Mutating an antibody Fv against a bacterial cytoplasmic protein

The surface covered by this antibody was a patchwork of loops, short stretches of strand and helix faces, with acidic and basic side chains lying among aromatic ones. It belonged to our target, a cytoplasmic protein from Gammaproteobacteria. All structures and binding outcomes here were computed, not measured.

Target sequence: MRIVTKKVFDEATKKYPNDAPSIQRTYKLLRSESFQSPDDLKKALPSLDNFRYKDRWWIIDIAAGNSLRLIAFISFEQQILYVKHITTHAEYDKLCRRYAKEADK

Starting Fv: VH: QVQLVQSGAEVKKPGSSVKVSCKASGYTFTNSYISWVRQAPGQGLEWMGRIDPKYVLKNYAQKFQGRVTITADKSTSTAYMELSSLRSEDTAVYYCARDSDYSLSHFAFAYWGQGTTVTVSS VL: QSVLTQPPSASGTPGQRVTISCSGSSSIIRRNDVNWYQQLPGTAPKLLIYDNNERPRGVPDRFSGSKSGTSASLAISGLQSEDEADYYCAAKGPSRITLVFGGGIKLTVL

Predicted complex (target, then binder):
């Protein structure tokens, strides 16, 4: 898929240098493959789950020392991926609480 | 009010399959995951799997992988759990459960069906 | 998938504070939120605590949850006879897309 926000991967690699191989492996997989549906992507990335607070937003785990979570908008029709966040579990929980408040409005 | 109403009790023979229904009302069906949880007589709770009705994404506990199929029908707001190749140890109460809309996870089951007793007699 | 461990039983007298434990691996308990369920005989489970220490609407504040290291705890203050039930902890497995229940603990009110 086309990744519009490569800089988010680059910033995460600098912030979490011990996780850099896992971050880059995830980037390469997402960029190099054409996934026709959420089910197709889930076969390659079994941790794929919806992000309940935003339509067409998804969560993928980056299996590494910090157990990072990637949050992205994905258009399977257009084959476009926009990475919103790459975070730790603690920052992910804070983000979820924030987005939940926005959705409740 | 949120309600989950399950199909009635079933008696099955070993080697057959059972399909339990869970009809949801009082909320937008596609906004929440439905999980299936079973409890054998005198035993603890056992999570079997779940479905995201919006995207038809499914996850199964490894123990049930290959025997369980979870589906959903958006037009009737109904989830289904089918367990195949039944054995006597599959005798249990089967619950459907909906996650809460106030938890950070999809696994805080605030709403439960009444349970469906499945008896597998040898 | 890692197992959540609970003692098989606990007891207390009316008015006491009791604490029910749940332990697991660091990859389960430390990294994941823990939920607690009460199950009265012949009924479906009821959510008591979610996200480690949050109470759903309608759950009395005498129920509280906490987590430290590889252990989670449910505390019940002002114990009442109707608190006699089975109690289950639950947490996500090593991935966030599967769930594990603890074995359950039978609480007896003497």
């Amino acid at each position: 898929m086309r990744i519009v926000t490569k800089k988010v991967f680059d910033e995460a690699t600098k912030k979490y240098p011990n996780d850099a191989p896992s971050i880059q492996r995830t980037y390469k997989l997402l960029r190099s493959e054409s996934f026709q549906s959420p089910d197709d992507l889930k076969k390659a990335l079994p941790s794929l789950d919806n992000f309940r607070y935003k339509d067409r937003w998804w969560i993928i785990d980056i299996a590494a020392g910090n157990s990072l979570r990637l949050i992205a908008f994905i258009s399977f029709e257009q084959q476009i991926l926009y990475v919103k966040h790459i975070t730790t579990h603690a920052e992910y929980d804070k983000l979820c609480r924030r987005y939940a408040k926005e959705a409740d409005k | 009010q949120v309600q989950l109403v399950q199909s009635g009790a079933e008696v099955k023979k070993p080697g057959s399959s059972v399909k339990v229904s869970c009809k949801a009302s009082g909320y937008t069906f596609t906004n929440s995951y439905i999980s299936w949880v079973r409890q054998a007589p005198g035993q603890g709770l056992e999570w079997m799997g779940r479905i995201d009705p919006k995207y038809v994404l499914k996850n199964y506990a490894q123990k049930f992988q290959g025997r369980v199929t979870i589906t959903a029908d958006k037009s009737t707001s109904t989830a289904y759990m089918e367990l195949s190749s039944l054995r006597s140890e599959d005798t249990a109460v089967y619950y459907c459960a909906r996650d809460s809309d106030y938890s950070l996870s999809h696994f805080a089951f605030a709403y439960w069906g009444q349970g469906t007793t499945v008896t597998v007699s040898s | 998938q890692s197992v959540l461990t609970q003692p098989p039983s606990a007891s207390g007298t009316p008015g006491q504070r009791v604490t029910i434990s749940c332990s697991g691996s660091s990859s389960i308990i430390r990294r994941n939120d823990v939920n607690w369920y009460q199950q009265l005989p012949g009924t479906a489970p009821k959510l008591l605590i979610y996200d480690n220490n949050e109470r759903p609407r309608g759950v009395p504040d005498r129920f509280s949850g906490s987590k430290s290291g590889t252990s989670a705890s449910l505390a019940i203050s002002g114990l009442q006879s109707e608190d006699e039930a089975d109690y289950y902890c639950a947490a996500k497995g090593p991935s966030r897309i599967t769930l594990v229940f603890g074995g359950g603990i039978k609480l007896t009110v003497l």

Numbering runs sequentially along each chain and follows no antibody scheme. Binder residues are labelled heavy or light, and unlabelled residues are the target's. Each step mutated the best design so far, the incumbent, and was compared with it.

1. We began with heavy D52N/S105D and light I97V. Heavy D52 had grazed N50, heavy S105 had a backbone hydrogen bond to R52, and light I97 lay against S47 and D49. Scored against the target, the variant showed a predicted gain in affinity and became the incumbent. The new residues kept those contacts, while heavy K58 and heavy S103 gained backbone hydrogen bonds to K42 and R52, respectively. These may have outweighed contacts lost elsewhere with D49 and I59, but no single mutation could be credited.

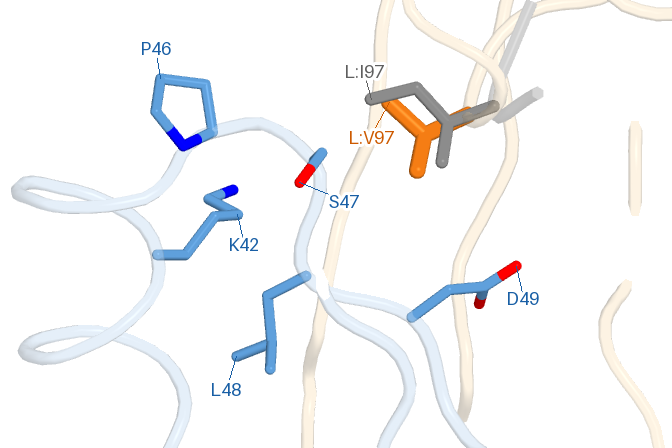
Light I97V beside S47 and D49, with the old side chain gray, the new one orange and target residues blue. Throughout, dashed lines are the polar contacts of just the one model drawn; only those that persist from model to model count as bonds in the text.

2. Light R31G removed an arginine that hydrogen-bonded to S67 and, through its backbone, to H89. Of incumbent and variant, neither was predicted to bind better, so the incumbent stayed. Glycine only brushed R69 and H89, suggesting that the arginine's bonds had contributed little.

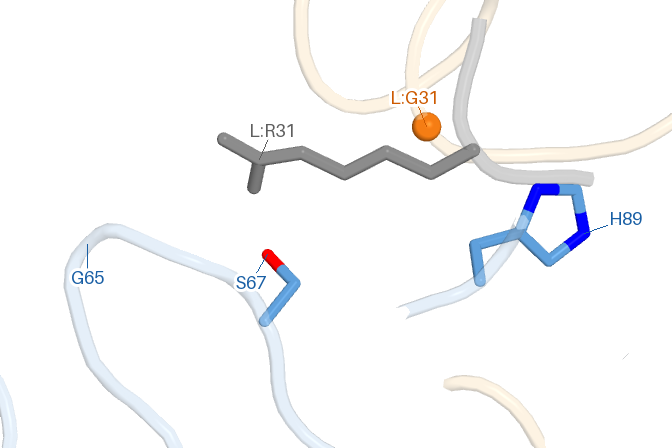
Light R31G with target G65, S67 and H89.

3. Next came heavy D105S with light R30E/R96I. Heavy D105 had a backbone hydrogen bond to R52, light R30 had no lasting contact, and light R96 formed a salt bridge with D61 near the positive R69. Predicted binding held, and nothing was carried forward. Serine kept the backbone bond, glutamate found no partner, isoleucine rested on D61, and light D33 gained a hydrogen bond to H89. Relief from repulsion by R69 may have offset the lost salt bridge.

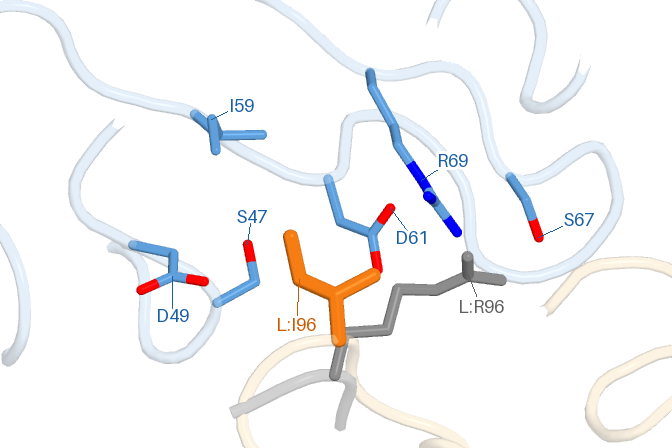
Light R96I among target I59, D61, S67 and R69.

4. Light D33N replaced an aspartate that sat close to another negative charge, the target's D93. The modelled complex was likely tighter than the incumbent's, and the mutation was kept. Asparagine made only glancing contact with H89 and D93, so the benefit probably came from removing repulsion while preserving the side chain's size.

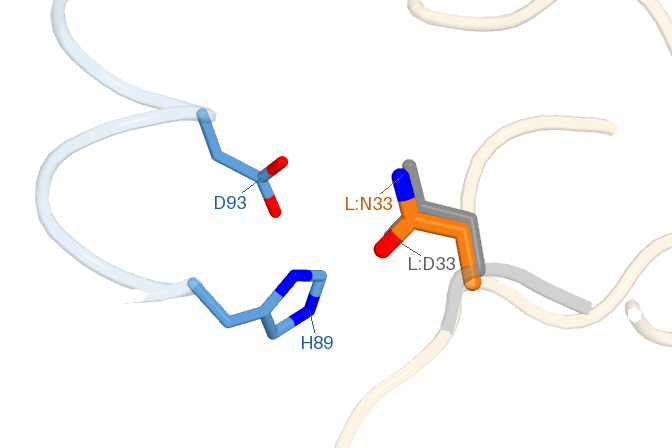
Light D33N facing target H89 and D93.

5. Light R96T changed only the arginine that paired with D61 and lay near R69. The variant registered no real change in computed affinity, and the incumbent remained. Threonine lay against D61 and hydrogen-bonded to it. A neutral residue apparently served as well as a positive one caught between attraction and repulsion.

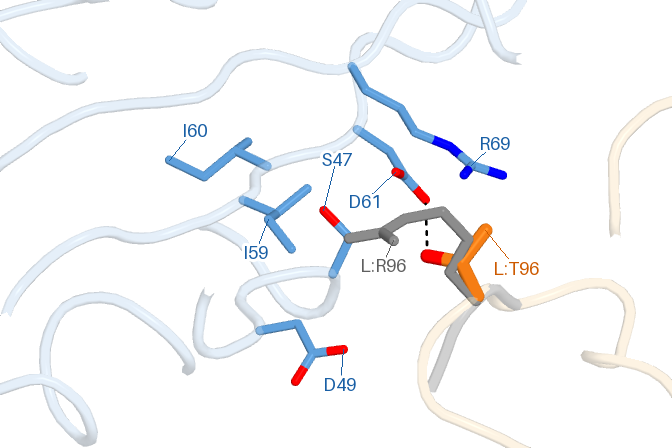
Light R96T with target I59, D61 and R69.

6. Light V97Q put a longer, polar side chain where valine had rested on S47 and D49. Of the two designs, the better predicted binder was the incumbent, so valine stayed. Glutamine touched S47 and hydrogen-bonded to its backbone but left D49, and heavy K58 lost its bond to K42. The new bond presumably did not repay those losses and the cost of drawing an amide out of water.

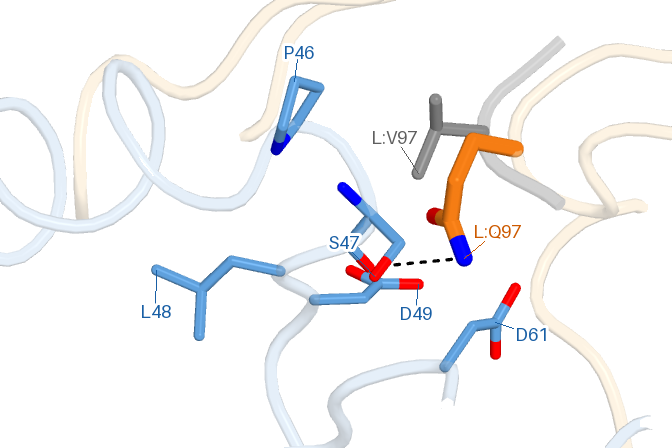
Light V97Q alongside target P46, S47, L48 and D49.

7. Heavy D99E lengthened an aspartate in CDR-H3 that, in the incumbent, scarcely reached R52. Predicted binding improved, and this variant became the incumbent. Glutamate formed a salt bridge with R52, its extra methylene plausibly making that pairing easier. Heavy D105 also exchanged its backbone bond to R52 for contact with Y92, and light N33 gained a hydrogen bond to D93.

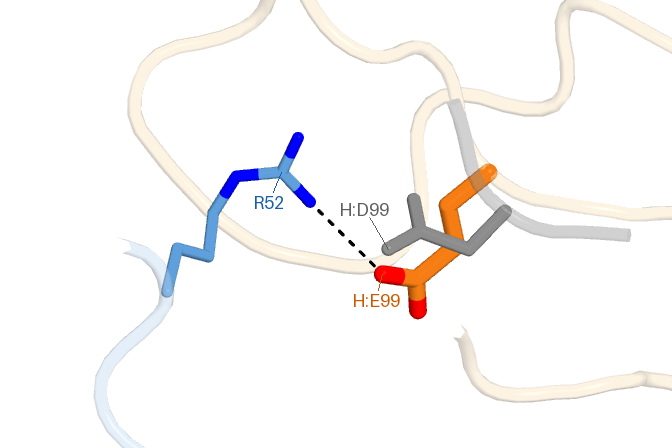
Heavy D99E next to target R52.

8. Light R31N exchanged the arginine that leaned on S67 and hydrogen-bonded to it. The modelled complex was likely no different in strength, and the mutation was set aside. Asparagine reproduced those contacts and added a backbone hydrogen bond to H89, while heavy D105 regained its backbone bond to R52. As with glycine, the positive charge seemed dispensable.

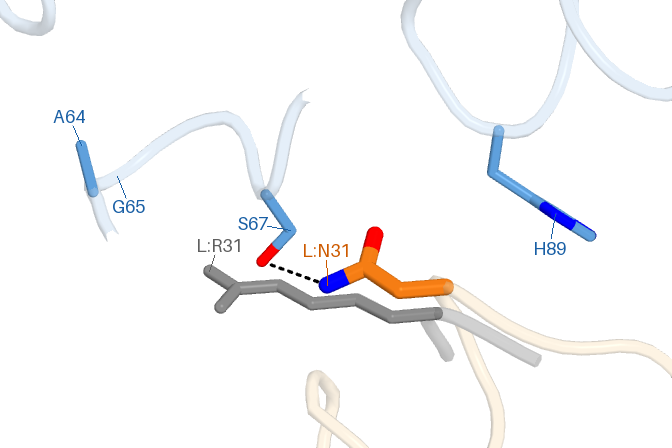
Light R31N near target A64, G65, S67 and H89.

9. Heavy E99D/D105S with light N33D restored three starting residues. Heavy E99 had paired with R52, heavy D105 had by now a salt bridge to R69 besides touching Y92, and light N33 hydrogen-bonded to H89 and D93. The variant showed a large loss in predicted affinity and was dropped. Heavy D99 still paired with R52, but heavy S105 offered only a backbone bond to that arginine, and light D33 again faced the like charge of D93. Heavy L57 also lost its packing. The missing R69 bridge and renewed repulsion were plausible causes, though this step could not separate them.

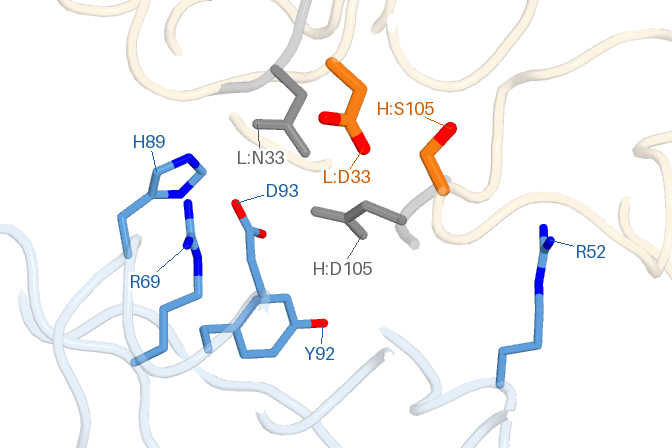
Heavy D105S and light N33D with target R52, R69, H89, Y92 and D93.

10. Heavy Y55F/N59Q came with light V97L. Heavy Y55 had lain against P38 and W58 and hydrogen-bonded to D55, heavy N59 had skimmed K42, and light V97 sat on S47 and D49. The better predicted binder was the incumbent, by far, and it stayed. The variant could not be placed reliably on the target, so no contacts explained the result. Losing the tyrosine hydroxyl was only one possibility.

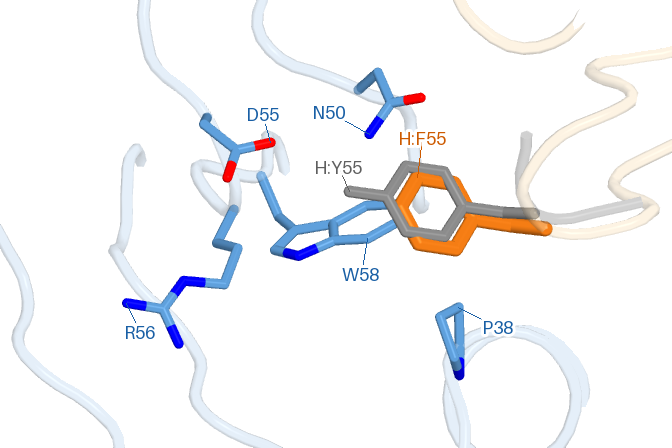
The site of heavy Y55F, with target P38, D55 and W58.

11. Heavy L57F/S103G was combined with light N33L. Heavy L57 had nestled against P38, D39 and W58, heavy S103 made backbone hydrogen bonds to R52 and Y53, and light N33 bonded to H89 and D93. Predicted binding worsened sharply, and the incumbent stood. Phenylalanine touched P38, K42, L48 and W58, and glycine kept the backbone bonds, but light L33 merely grazed D93. Heavy D105 lost R69 and Y92, and heavy L104 lost its bond to Y53. Disruption of this polar network may have mattered, though no mutation was isolated.

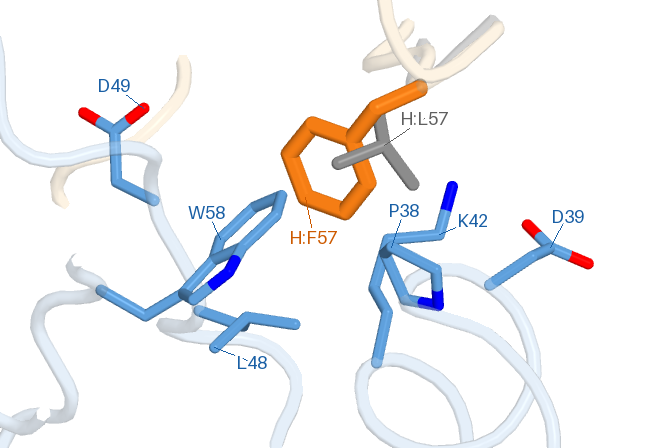
Heavy L57F amid target P38, D39, K42, L48 and W58.

12. Heavy K58E reversed the charge of a residue whose backbone hydrogen-bonded to K42. The modelled complex was likely looser than the incumbent's, so lysine was retained. Glutamate kept the backbone bond but formed no salt bridge with K42. Despite some gains elsewhere, heavy D105 let go of R69 and Y92, and heavy L104 lost its bond to Y53, suggesting an indirect cost in CDR-H3.

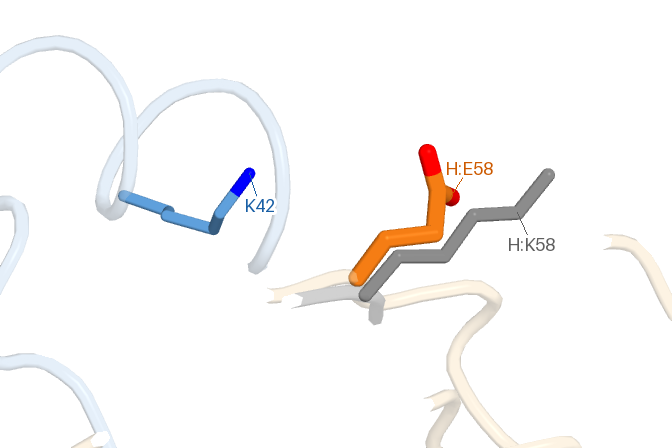
Heavy K58E beside target K42.

13. Heavy R50L/L104F was joined by light R31S. Heavy R50 had formed a salt bridge with D49, heavy L104 lay on D93, C96 and R97 with a backbone bond to Y53, and light R31 bonded to S67. Scored against the target, the variant showed a large loss in computed affinity and was discarded. Heavy L50 had no stable partner, phenylalanine kept the packing without the Y53 bond, and serine made backbone bonds to R69 and H89. Bonds to K42 and D55 also went, as did the heavy D105 bridge to R69. Since light 31 had tolerated change, the heavy mutations were the likelier causes.

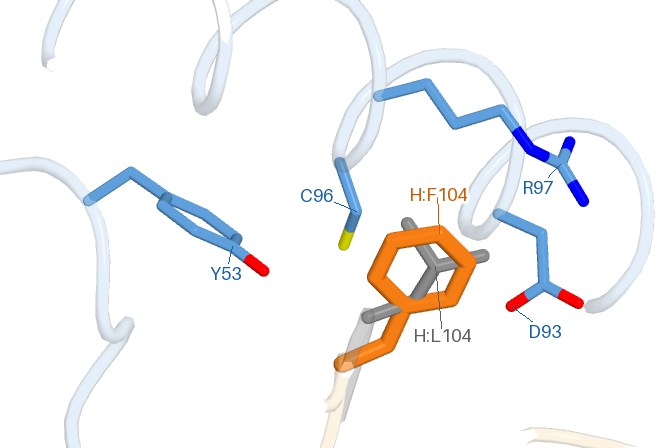
Heavy L104F with target Y53, D93, C96 and R97.

14. Heavy L104P/H106F also came with light R31S. Heavy L104 had engaged Y53 and the helix around C96, heavy H106 lay against R52 and hydrogen-bonded to the backbone of N50, and light R31 touched S67. Of the two designs, the incumbent was predicted to bind far better and was kept. No trustworthy arrangement of the complex emerged, leaving the cause open. Proline might have distorted CDR-H3, and phenylalanine lacks histidine's hydrogen-bonding nitrogens.

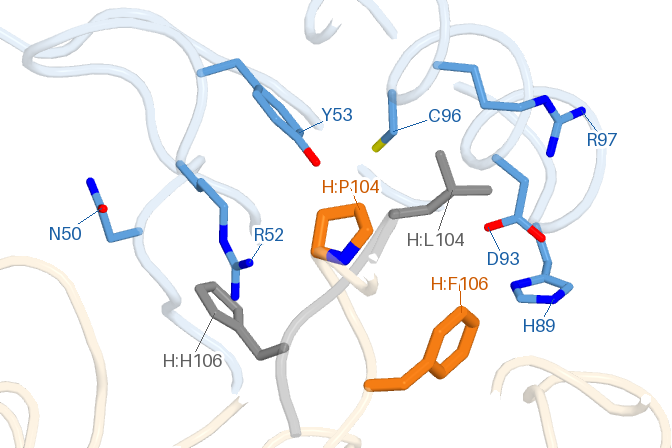
The sites of heavy L104P/H106F, with target N50, R52, Y53 and C96.

15. Heavy D105T replaced the aspartate that paired with R69 and rested on Y92. Modelled binding worsened greatly, and aspartate stayed. Threonine hardly reached R52 and Y92, light N33 lost its bonds to H89 and D93, and heavy L57 left D39. Serine had been tolerated here alongside other mutations in step 3, so the charge may have become important only in the later incumbent, or threonine's branched shape may have fitted poorly.

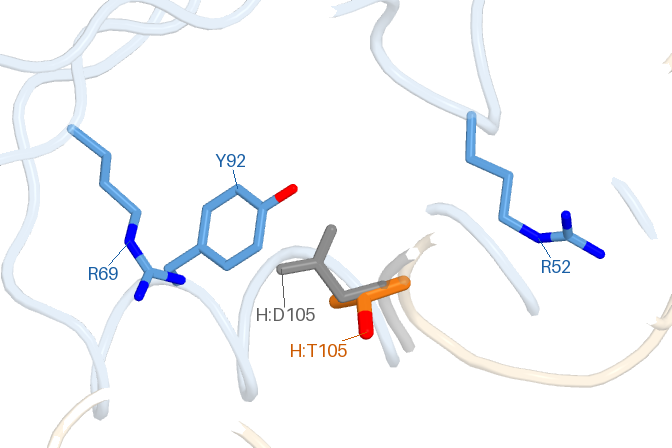
Heavy D105T among target R52, R69 and Y92.

16. Light R31L put a hydrophobic residue in place of the arginine bonded to S67. The complex was predicted to be about as tight as before, leaving the incumbent in place. Leucine gave up S67 and made a backbone hydrogen bond to H89, another sign that this side chain mattered little.

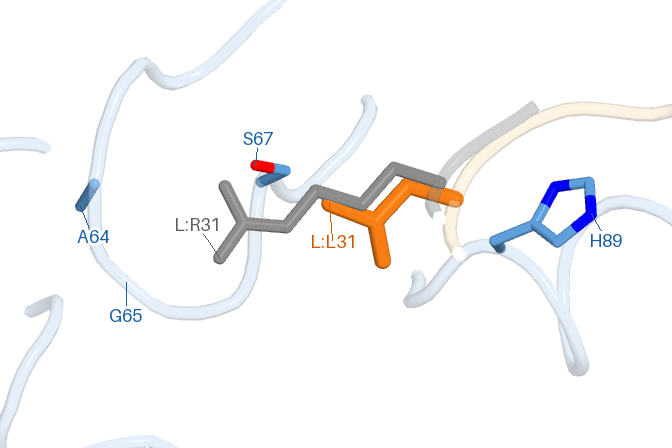
Light R31L with target A64, G65, S67 and H89.

17. Light S95K introduced a positive charge where serine had only skirted S47 and D61. The variant showed essentially no change in expected affinity and was not adopted. Lysine remained just as marginal, with no salt bridge to D61, which probably explained the indifference.

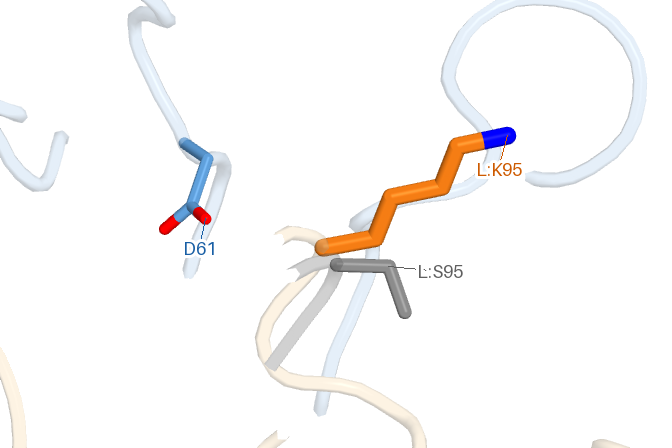
Light S95K near target D61.

18. Heavy L104W enlarged the leucine that lay on D93, C96 and R97 and bonded through its backbone to Y53. The better predicted binder was the incumbent, by a wide margin. Tryptophan kept those contacts and also leaned on Y53, but heavy D105 lost R69 and Y92, and light N33 lost its bond to H89. The bulky ring probably displaced its neighbors from their partners.

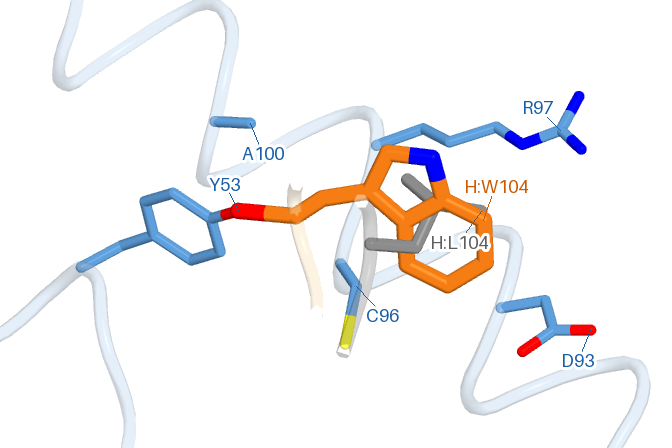
Heavy L104W with target Y53, D93, C96, R97 and A100.

The best design overall was thus the one from step 7, carrying heavy D52N/D99E/S105D and light D33N/I97V. It was predicted to bind far better than the starting Fv, with moderate confidence in the modelled interface.

Final Fv: VH: QVQLVQSGAEVKKPGSSVKVSCKASGYTFTNSYISWVRQAPGQGLEWMGRINPKYVLKNYAQKFQGRVTITADKSTSTAYMELSSLRSEDTAVYYCARESDYSLDHFAFAYWGQGTTVTVSS VL: QSVLTQPPSASGTPGQRVTISCSGSSSIIRRNNVNWYQQLPGTAPKLLIYDNNERPRGVPDRFSGSKSGTSASLAISGLQSEDEADYYCAAKGPSRVTLVFGGGIKLTVL

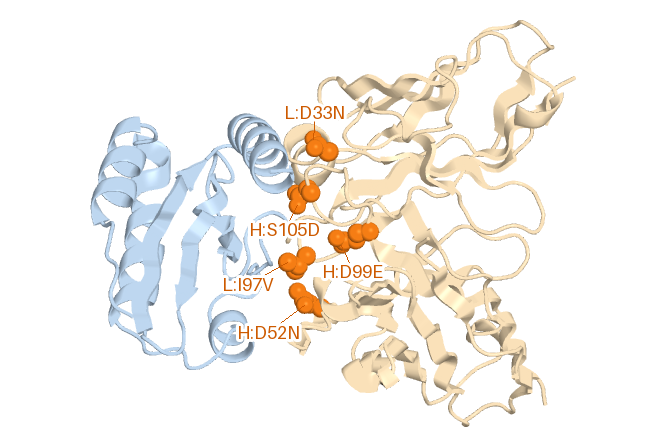
The whole final complex, with the target pale blue, the binder pale orange and side chains that differ from the start as orange spheres.

What, then, did this target want? The predictions favored acidic residues facing its arginines, with glutamate at heavy 99 for R52 and aspartate at heavy 105 for R69, and a neutral, polar asparagine at light 33 beside H89 and D93. They favored modest hydrophobic side chains too: leucine at heavy 104 against the helix, and valine at light 97 on S47 and D49. Heavy R50, heavy Y55, heavy L57 and heavy H106 also carried the interface and looked worth preserving, though each was changed only in combination. Light 31, light 95 and light 96 accepted the substitutions tried without benefiting.

The predictions argued against an acid at light 33 or heavy 58, glutamine at light 97, threonine at heavy 105 and a bulky ring at heavy 104. Above all, they favored leaving the polar network around heavy D105 and light N33 undisturbed, even when a larger side chain nearby offered more contact.